The target is a CdiI immunity protein domain-containing protein from Pseudomonadota, possibly just one domain of it.

Target sequence: MSEILEYFFDAYFHQDWREDYASSFKAVEDFAKFESIESKAKLVGALNDLLKKEDLPQNTINKLGGNFKPESEGMEVREWIIRVLEILCR

The site is largely helical and mixes aromatic residues (Y7, Y12, Y21, F34) with acidic ones (including D10, D30 and E35). The binder is a 76-residue minibinder.

Starting sequence: MSLREIIEIAREALRRAREADSRTARRLAREVVELLRSNGLDDIASLFSEAESKEEAVAQIRKSLYLLRKARRAQA

Predicted structure:
Amino acid sequence: MSEILEYFFDAYFHQDWREDYASSFKAVEDFAKFESIESKAKLVGALNDLLKKEDLPQNTINKLGGNFKPESEGMEVREWIIRVLEILCR
Amino acid sequence: MSLREIIEIAREALRRAREADSRTARRLAREVVELLRSNGLDDIASLFSEAESKEEAVAQIRKSLYLLRKARRAQA
């Protein structure tokens, strides 16, 4: 289990994360704003590693400690990860 | 003080730090580290040096919360 993925999902998608963020992408933007360049690079690398998996079911993030399923925002998990990478690489 | 109570104080500090100026955010991060030390959580507190920016301060409080939640789960 990647330490940066566990941190990212636990810290930004904790049990009550929707009180802080109107959408998953607002949480990602906050990570990009406040976390170090090193942490951002680690997250990008870990997300790219996830994309290498053949199967990414909707509970992928839940297994990593996050309280979020991309289907709640109308997306497949792989699609969501690609969108997140686009935000992190701006 | 219980881990639950420490977590609640740190959560409030995070909310305030996100909206504060740099000086206030850095003070809040320092106060969270002091809270950790006064409650015997030196292993967590020792991970952080003085924050040099608002962004670093906010990130320190977030990391503290993550480690506190992890410690609470380990006690369960």

Every structure and binding outcome here comes from computation rather than experiment. At the start, the binder relies mostly on helix 4. Its K54, E55 and V58 lie against the target's F34, K63 against Y7, Y66 against Y7 and D10, and R69 against H14, while R73 pairs with D10. R62 rests on Y12, hydrogen-bonds to Y12 and Y21, and forms a salt bridge with D30, as does R18 from helix 1. All mutations are in the binder, and each mutant is compared with the parent sequence, the best design up to that point.

We begin with Y66W, R69Y and K70R, and the prediction is much weaker binding. The model cannot place this mutant reliably, so there are no new contacts to read. K70 has no steady partner to lose, but a bulkier ring at 66 may fit poorly against the target's Y7 and D10, and R69Y removes a positive charge near an acidic surface.

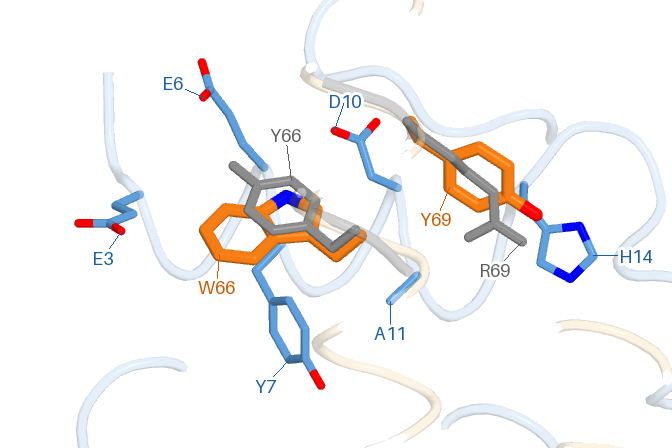
Y66W and R69Y near the target's Y7, D10 and H14, with old side chains gray, new ones orange and target residues blue. Here and below, any dashes link polar atoms that lie close in one sampled model; a bond that most other predictions lack is treated as absent in the text.

For K54W with R62G, the model expects binding to fall sharply. No dependable complex emerges. Glycine cannot reproduce the arginine's contacts with the target's Y12, Y21 and D30, and it tends to destabilize helices, though the tryptophan replacing K54 beside F34 may also contribute.

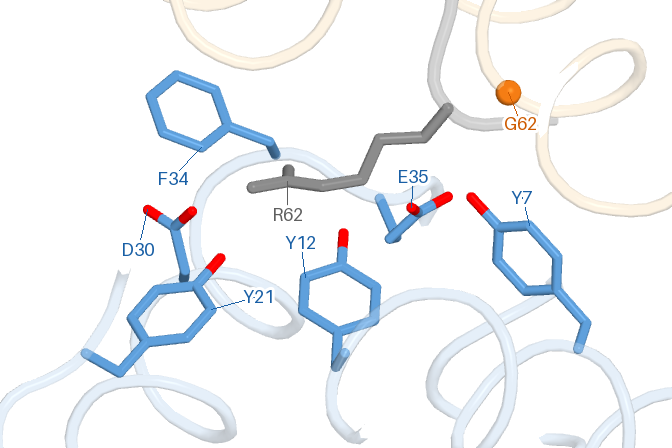
R62G with the target's Y12, Y21 and D30.

Once E55D, V58I and R62N are in the sequence, predicted affinity is far lower. The binding mode becomes uncertain. Both E55 and V58 touch the target's F34 in the parent, so that patch is reshaped just as position 62 loses its salt bridge to D30, and I cannot separate the effects.

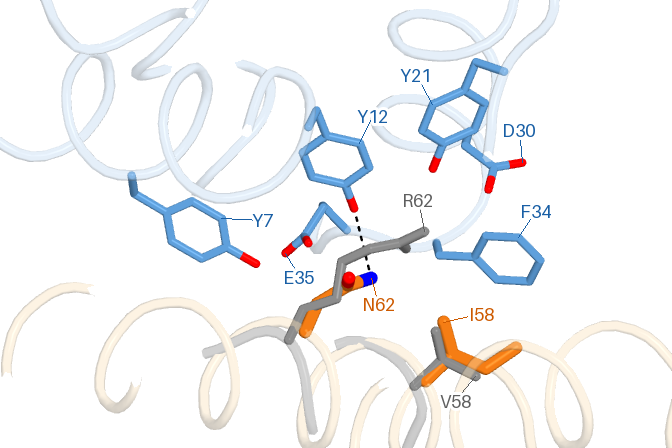
R62N and V58I with the target's Y12, D30 and F34.

The computed affinity of the R62Y, Y66Q mutant comes out far behind the parent's. It also lacks a trustworthy placement. Tyrosine cannot replace the charge facing the target's D30, and glutamine gives up the ring lying against Y7 and D10.

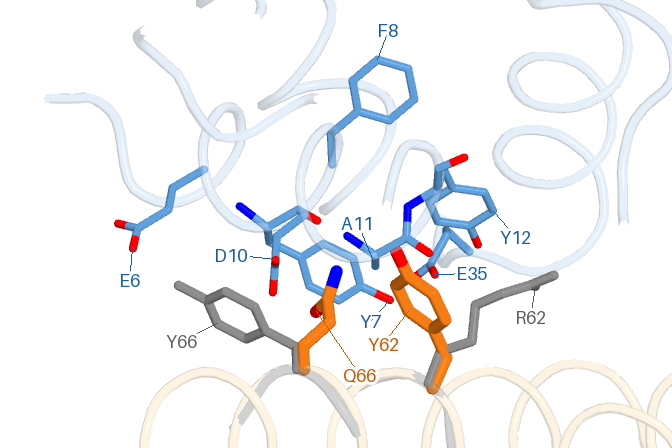
R62Y and Y66Q, laid onto the parent's pose, near the target's Y7, D10 and Y12.

Next is S64A, predicted to enhance binding. Neither residue makes steady contact with the target, and the binder's K54 actually leaves F34, so contacts do not explain the gain. Alanine may simply stabilize helix 4. This mutant becomes the parent sequence.

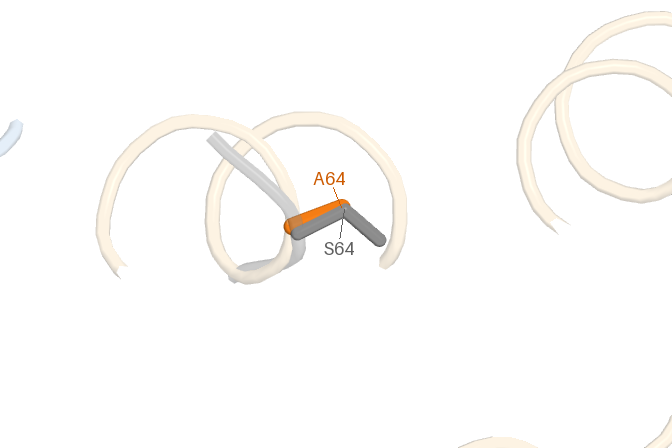
S64A, with no target residue close enough to draw.

With R18K and A59S, the model expects binding to rise substantially. The lysine keeps the salt bridge to the target's D30 and adds contact with F34. A59 only grazes Y7, F34 and E35, whereas serine offers a hydroxyl to E35 with little added bulk. Either change could account for the gain, and both are carried forward.

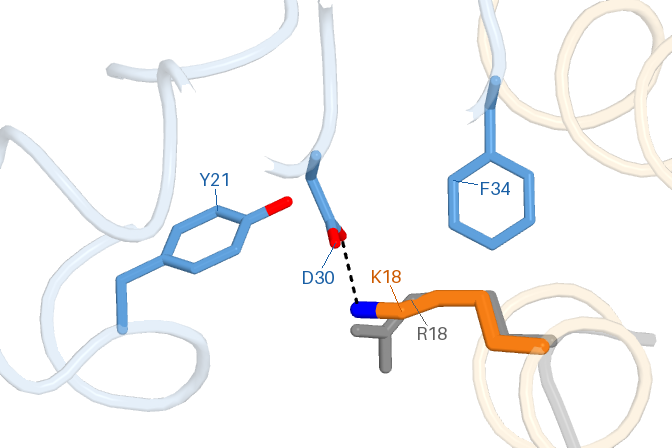
R18K with the target's Y21, D30 and F34.

Put in R11L and Y66L, and predicted affinity is much lower. The model finds no convincing arrangement. In the current parent, R11 on helix 1 forms salt bridges with the target's E19 and D20, which leucine cannot do, and Y66L again removes the ring against Y7 and D10.

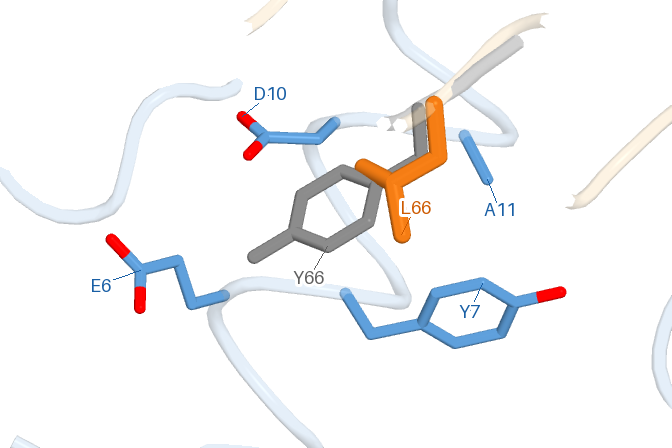
Y66L beside the target's E6, Y7, D10 and A11.

Set against the parent, V58Q with K63L falls far behind in modelled affinity. Its position on the target is unresolved. A longer, polar glutamine may suit the target's F34 less well than valine does, and leucine may cover Y7 differently from lysine, but neither is tested alone.

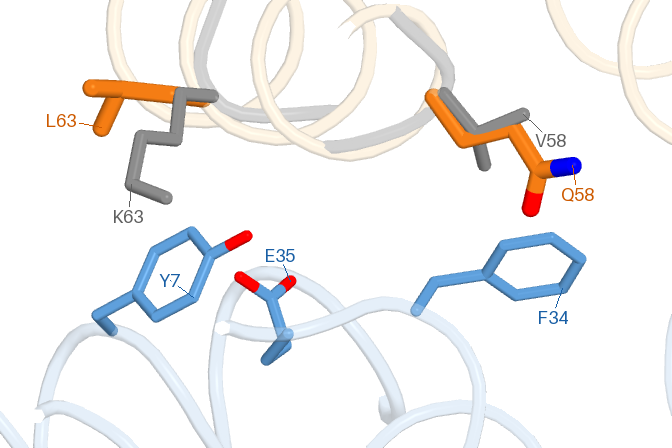
V58Q and K63L, laid onto the parent's pose, with the target's Y7, F34 and E35.

Turning to K18Q with S59H, the prediction is a large loss of binding. There is no reliable structure to inspect. Glutamine removes the charge paired with the target's D30, and histidine may be too large for the spot where serine bonds to E35.

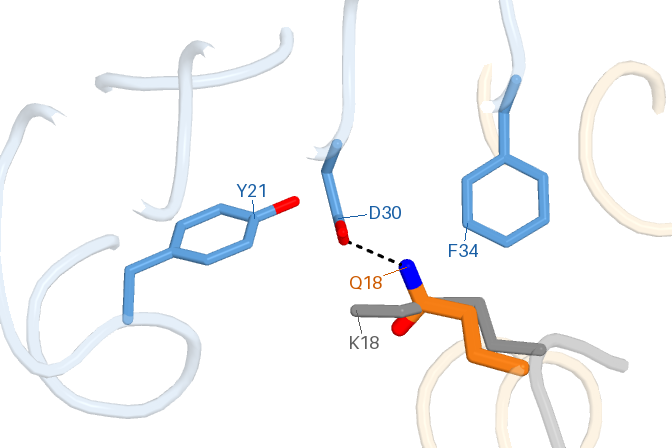
K18Q near the target's Y21, D30 and F34.

For R62K with K63F, binding is expected to rise. Lysine preserves the arginine's contacts with the target's Y12, Y21 and D30, losing only the one with A11. Phenylalanine takes over the contact with Y7, and pairing two aromatic rings is a plausible source of the gain. The pair enters the parent sequence.

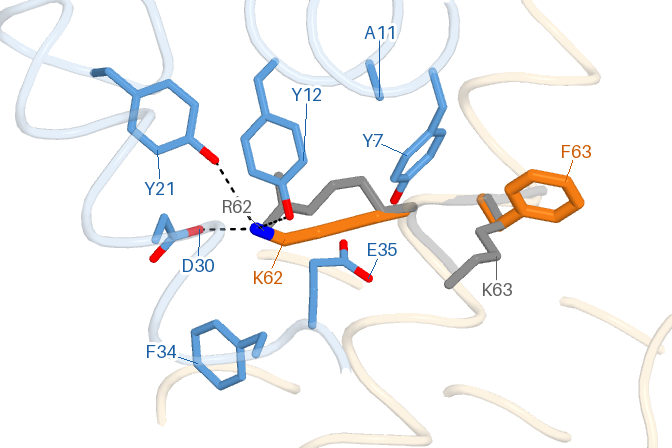
R62K and K63F with the target's Y7, Y12, Y21 and D30.

With K18D, K62S and Y66W in place, predicted affinity is far lower. The complex is poorly defined. Both lysines paired with the target's D30 are gone, and an aspartate at 18 would probably repel it. Tryptophan also lacks the hydroxyl of Y66, which by now hydrogen-bonds to E6.

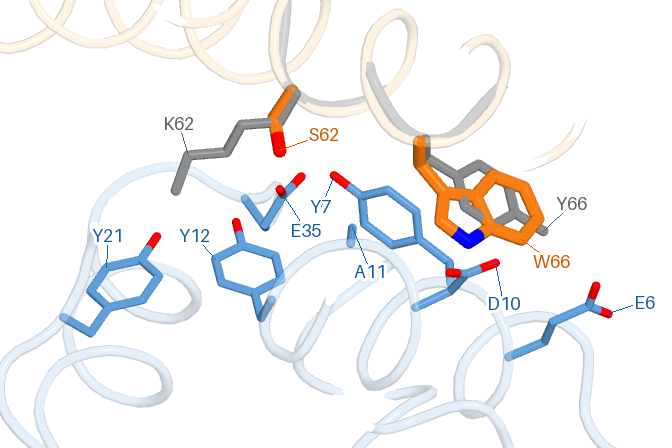
Y66W and K62S, laid onto the parent's pose, near the target's E6, Y7, Y12 and Y21.

The K62T, F63Y, A71R mutant comes out ahead in computed affinity. Threonine stays against the target's Y12 but gives up the bonds to Y12, Y21 and D30. The binder's K18 now hydrogen-bonds to Y21 while holding D30, which may compensate. Y63 remains against Y7, position 71 has no steady partner before or after, and Y66 loses some contact with E6. The source of the gain is unclear, but position 62 evidently need not be charged. All three mutations are kept.

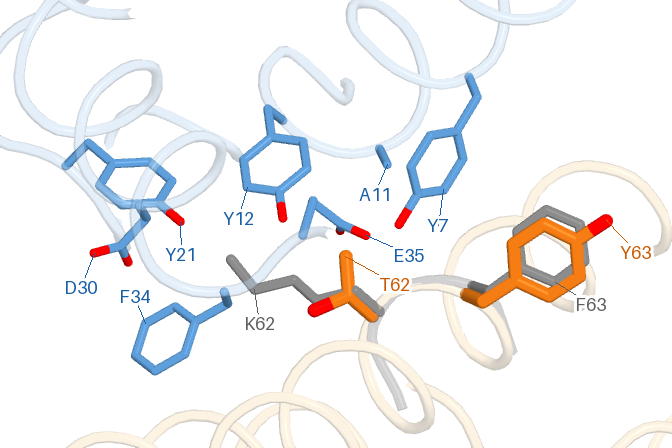
K62T and F63Y with the target's Y7, Y12, Y21 and D30.

Now take K18I, F48V and T62L, predicted to reduce binding greatly. No credible docking results. Isoleucine cannot make the lysine's polar bonds to the target's Y21 and D30, and leucine adds bulk at Y12. F48, in a binder loop, has no steady target contact, so any effect there is probably indirect.

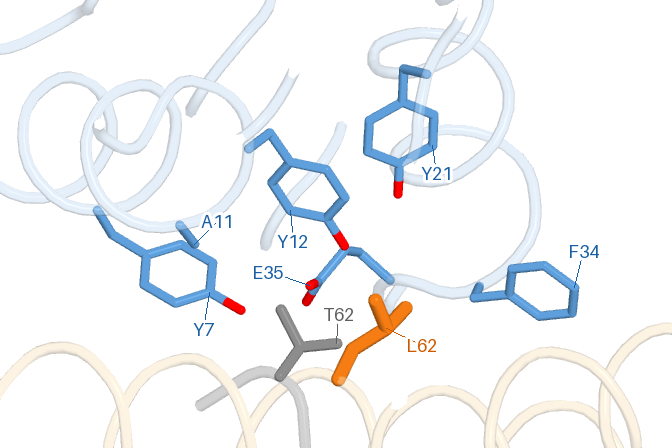
T62L near the target's A11, Y12 and Y21.

For S59E with Y66M, the model expects a steep fall in binding. Glutamate reaches the backbone of the target's S36, but puts a negative charge beside E35, the serine's former partner. Methionine touches Y7, D10 and A11 but loses the hydrogen bond to E6. Elsewhere, the binder's E8 approaches the like-charged E19, E55 leaves F34 and R73 loses D10. New contacts from R69 to D20 and K70 to D10 apparently do not compensate.

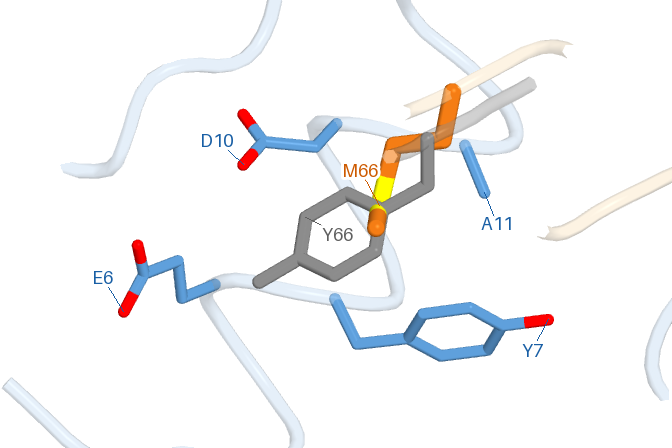
Y66M with the target's E6, Y7, D10 and A11.

Once E55M and R69E are introduced, predicted affinity is lower. Methionine maintains contact with the target's F34, but glutamate loses H14 and may be unwelcome near so many acids. The binder's R11 shifts from E19 and D20 to H14, R15 picks up E19, and S59 loses its bond to E35.

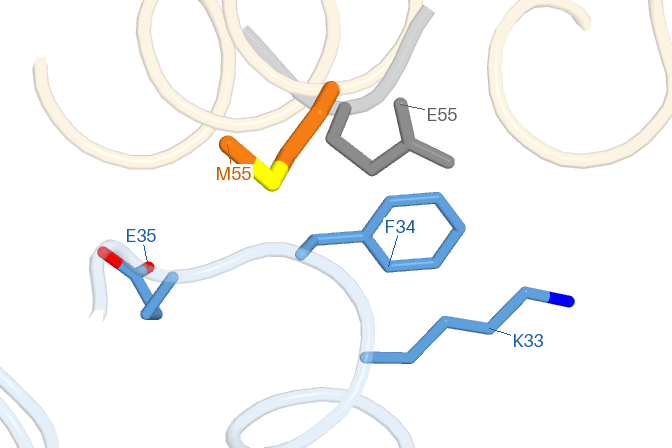
E55M beside the target's K33, F34 and E35.

K18N alone comes out far behind the parent in modelled affinity. Asparagine still touches the target's F34, but the salt bridge to D30 and the hydrogen bond to Y21 disappear. Since this mutation is isolated, it is good evidence that position 18 needs reach and positive charge, consistent with the glutamine, aspartate and isoleucine mutants.

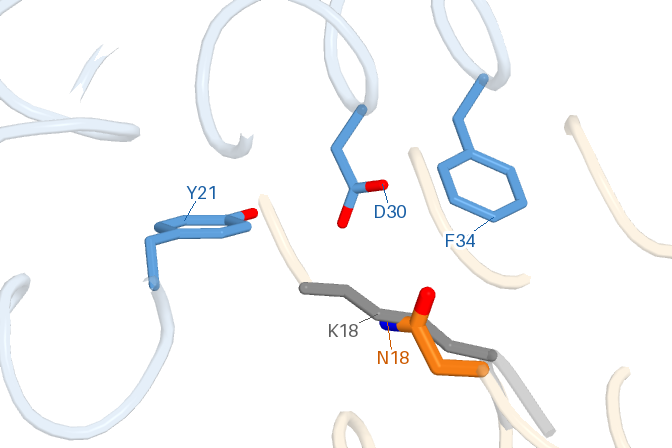
K18N with the target's Y21, D30 and F34.

Moving to T62R with L65I, the prediction is reduced binding. Arginine recovers its bonds to the target's Y12, Y21 and D30 and touches Y7, while position 65 has no steady contact either way. The binder's Y63, Y66 and R69 gain contacts with E3, E6 and the D10 backbone, respectively. However, K18 loses Y21 and R11 loses E19 and D20, so the gains on helix 4 may come at the expense of helix 1.

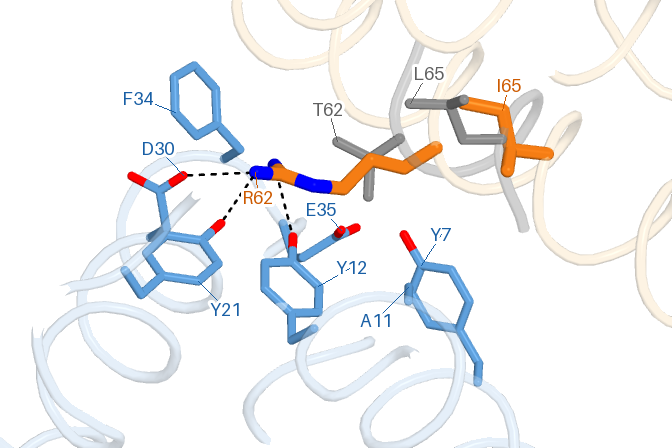
T62R and L65I with the target's Y7, Y12, Y21 and D30.

For V58T with T62E, binding is expected to fall a long way. Threonine still meets the target's F34, and glutamate keeps Y12 and adds A11, so the contacts alone do not explain it. I suspect the cost lies in putting an acid near D30, a hydroxyl against F34, or both.

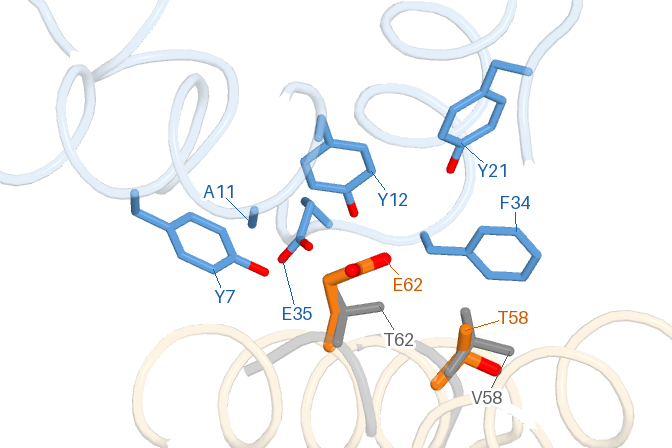
T62E and V58T with the target's A11, Y12 and F34.

The best design overall is the K62T, F63Y, A71R mutant, which differs from the start by R18K, A59S, R62T, K63Y, S64A and A71R. It is predicted to bind far better than the starting design, and its interface is modelled with confidence.

Final sequence: MSLREIIEIAREALRRAKEADSRTARRLAREVVELLRSNGLDDIASLFSEAESKEEAVSQITYALYLLRKRRRAQA

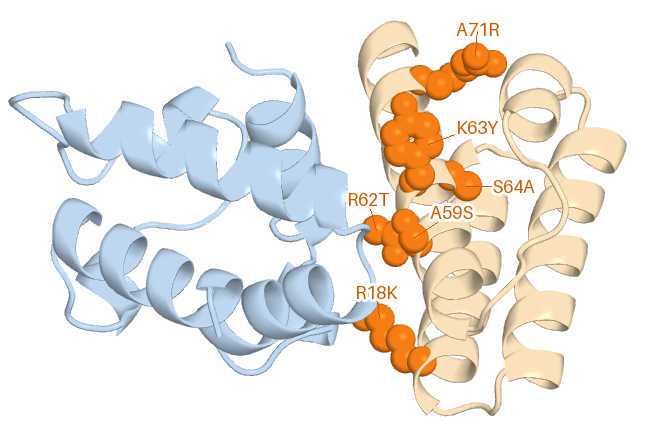
The final complex, with the target pale blue, the binder pale orange and side chains that differ from the start as orange spheres.

The predictions favor a binder that covers this target's aromatic residues and meets its acids with positive charges or hydroxyls. The clearest requirement is a long, positive side chain at binder position 18, where lysine engages the target's D30, Y21 and F34. Around it, the favored design has a small hydrogen-bond donor, S59, for E35, with V58 and E55 against F34. It places an aromatic ring at 63 against Y7, and a tyrosine at 66 that spans Y7 and D10 and bonds to E6. At 62, against Y12, arginine and lysine are workable, but the best design uses threonine and leaves Y21 and D30 to K18. Basic residues complete the interface: R11 with E19 and D20, R69 with H14, K70 with E6, and R73 with D10.

The predictions argue against removing the charge at 18, introducing acids at 18, 59, 62 or 69, enlarging S59, and replacing V58 or Y66. Only the first of these rests on an isolated mutation, so the others are less certain.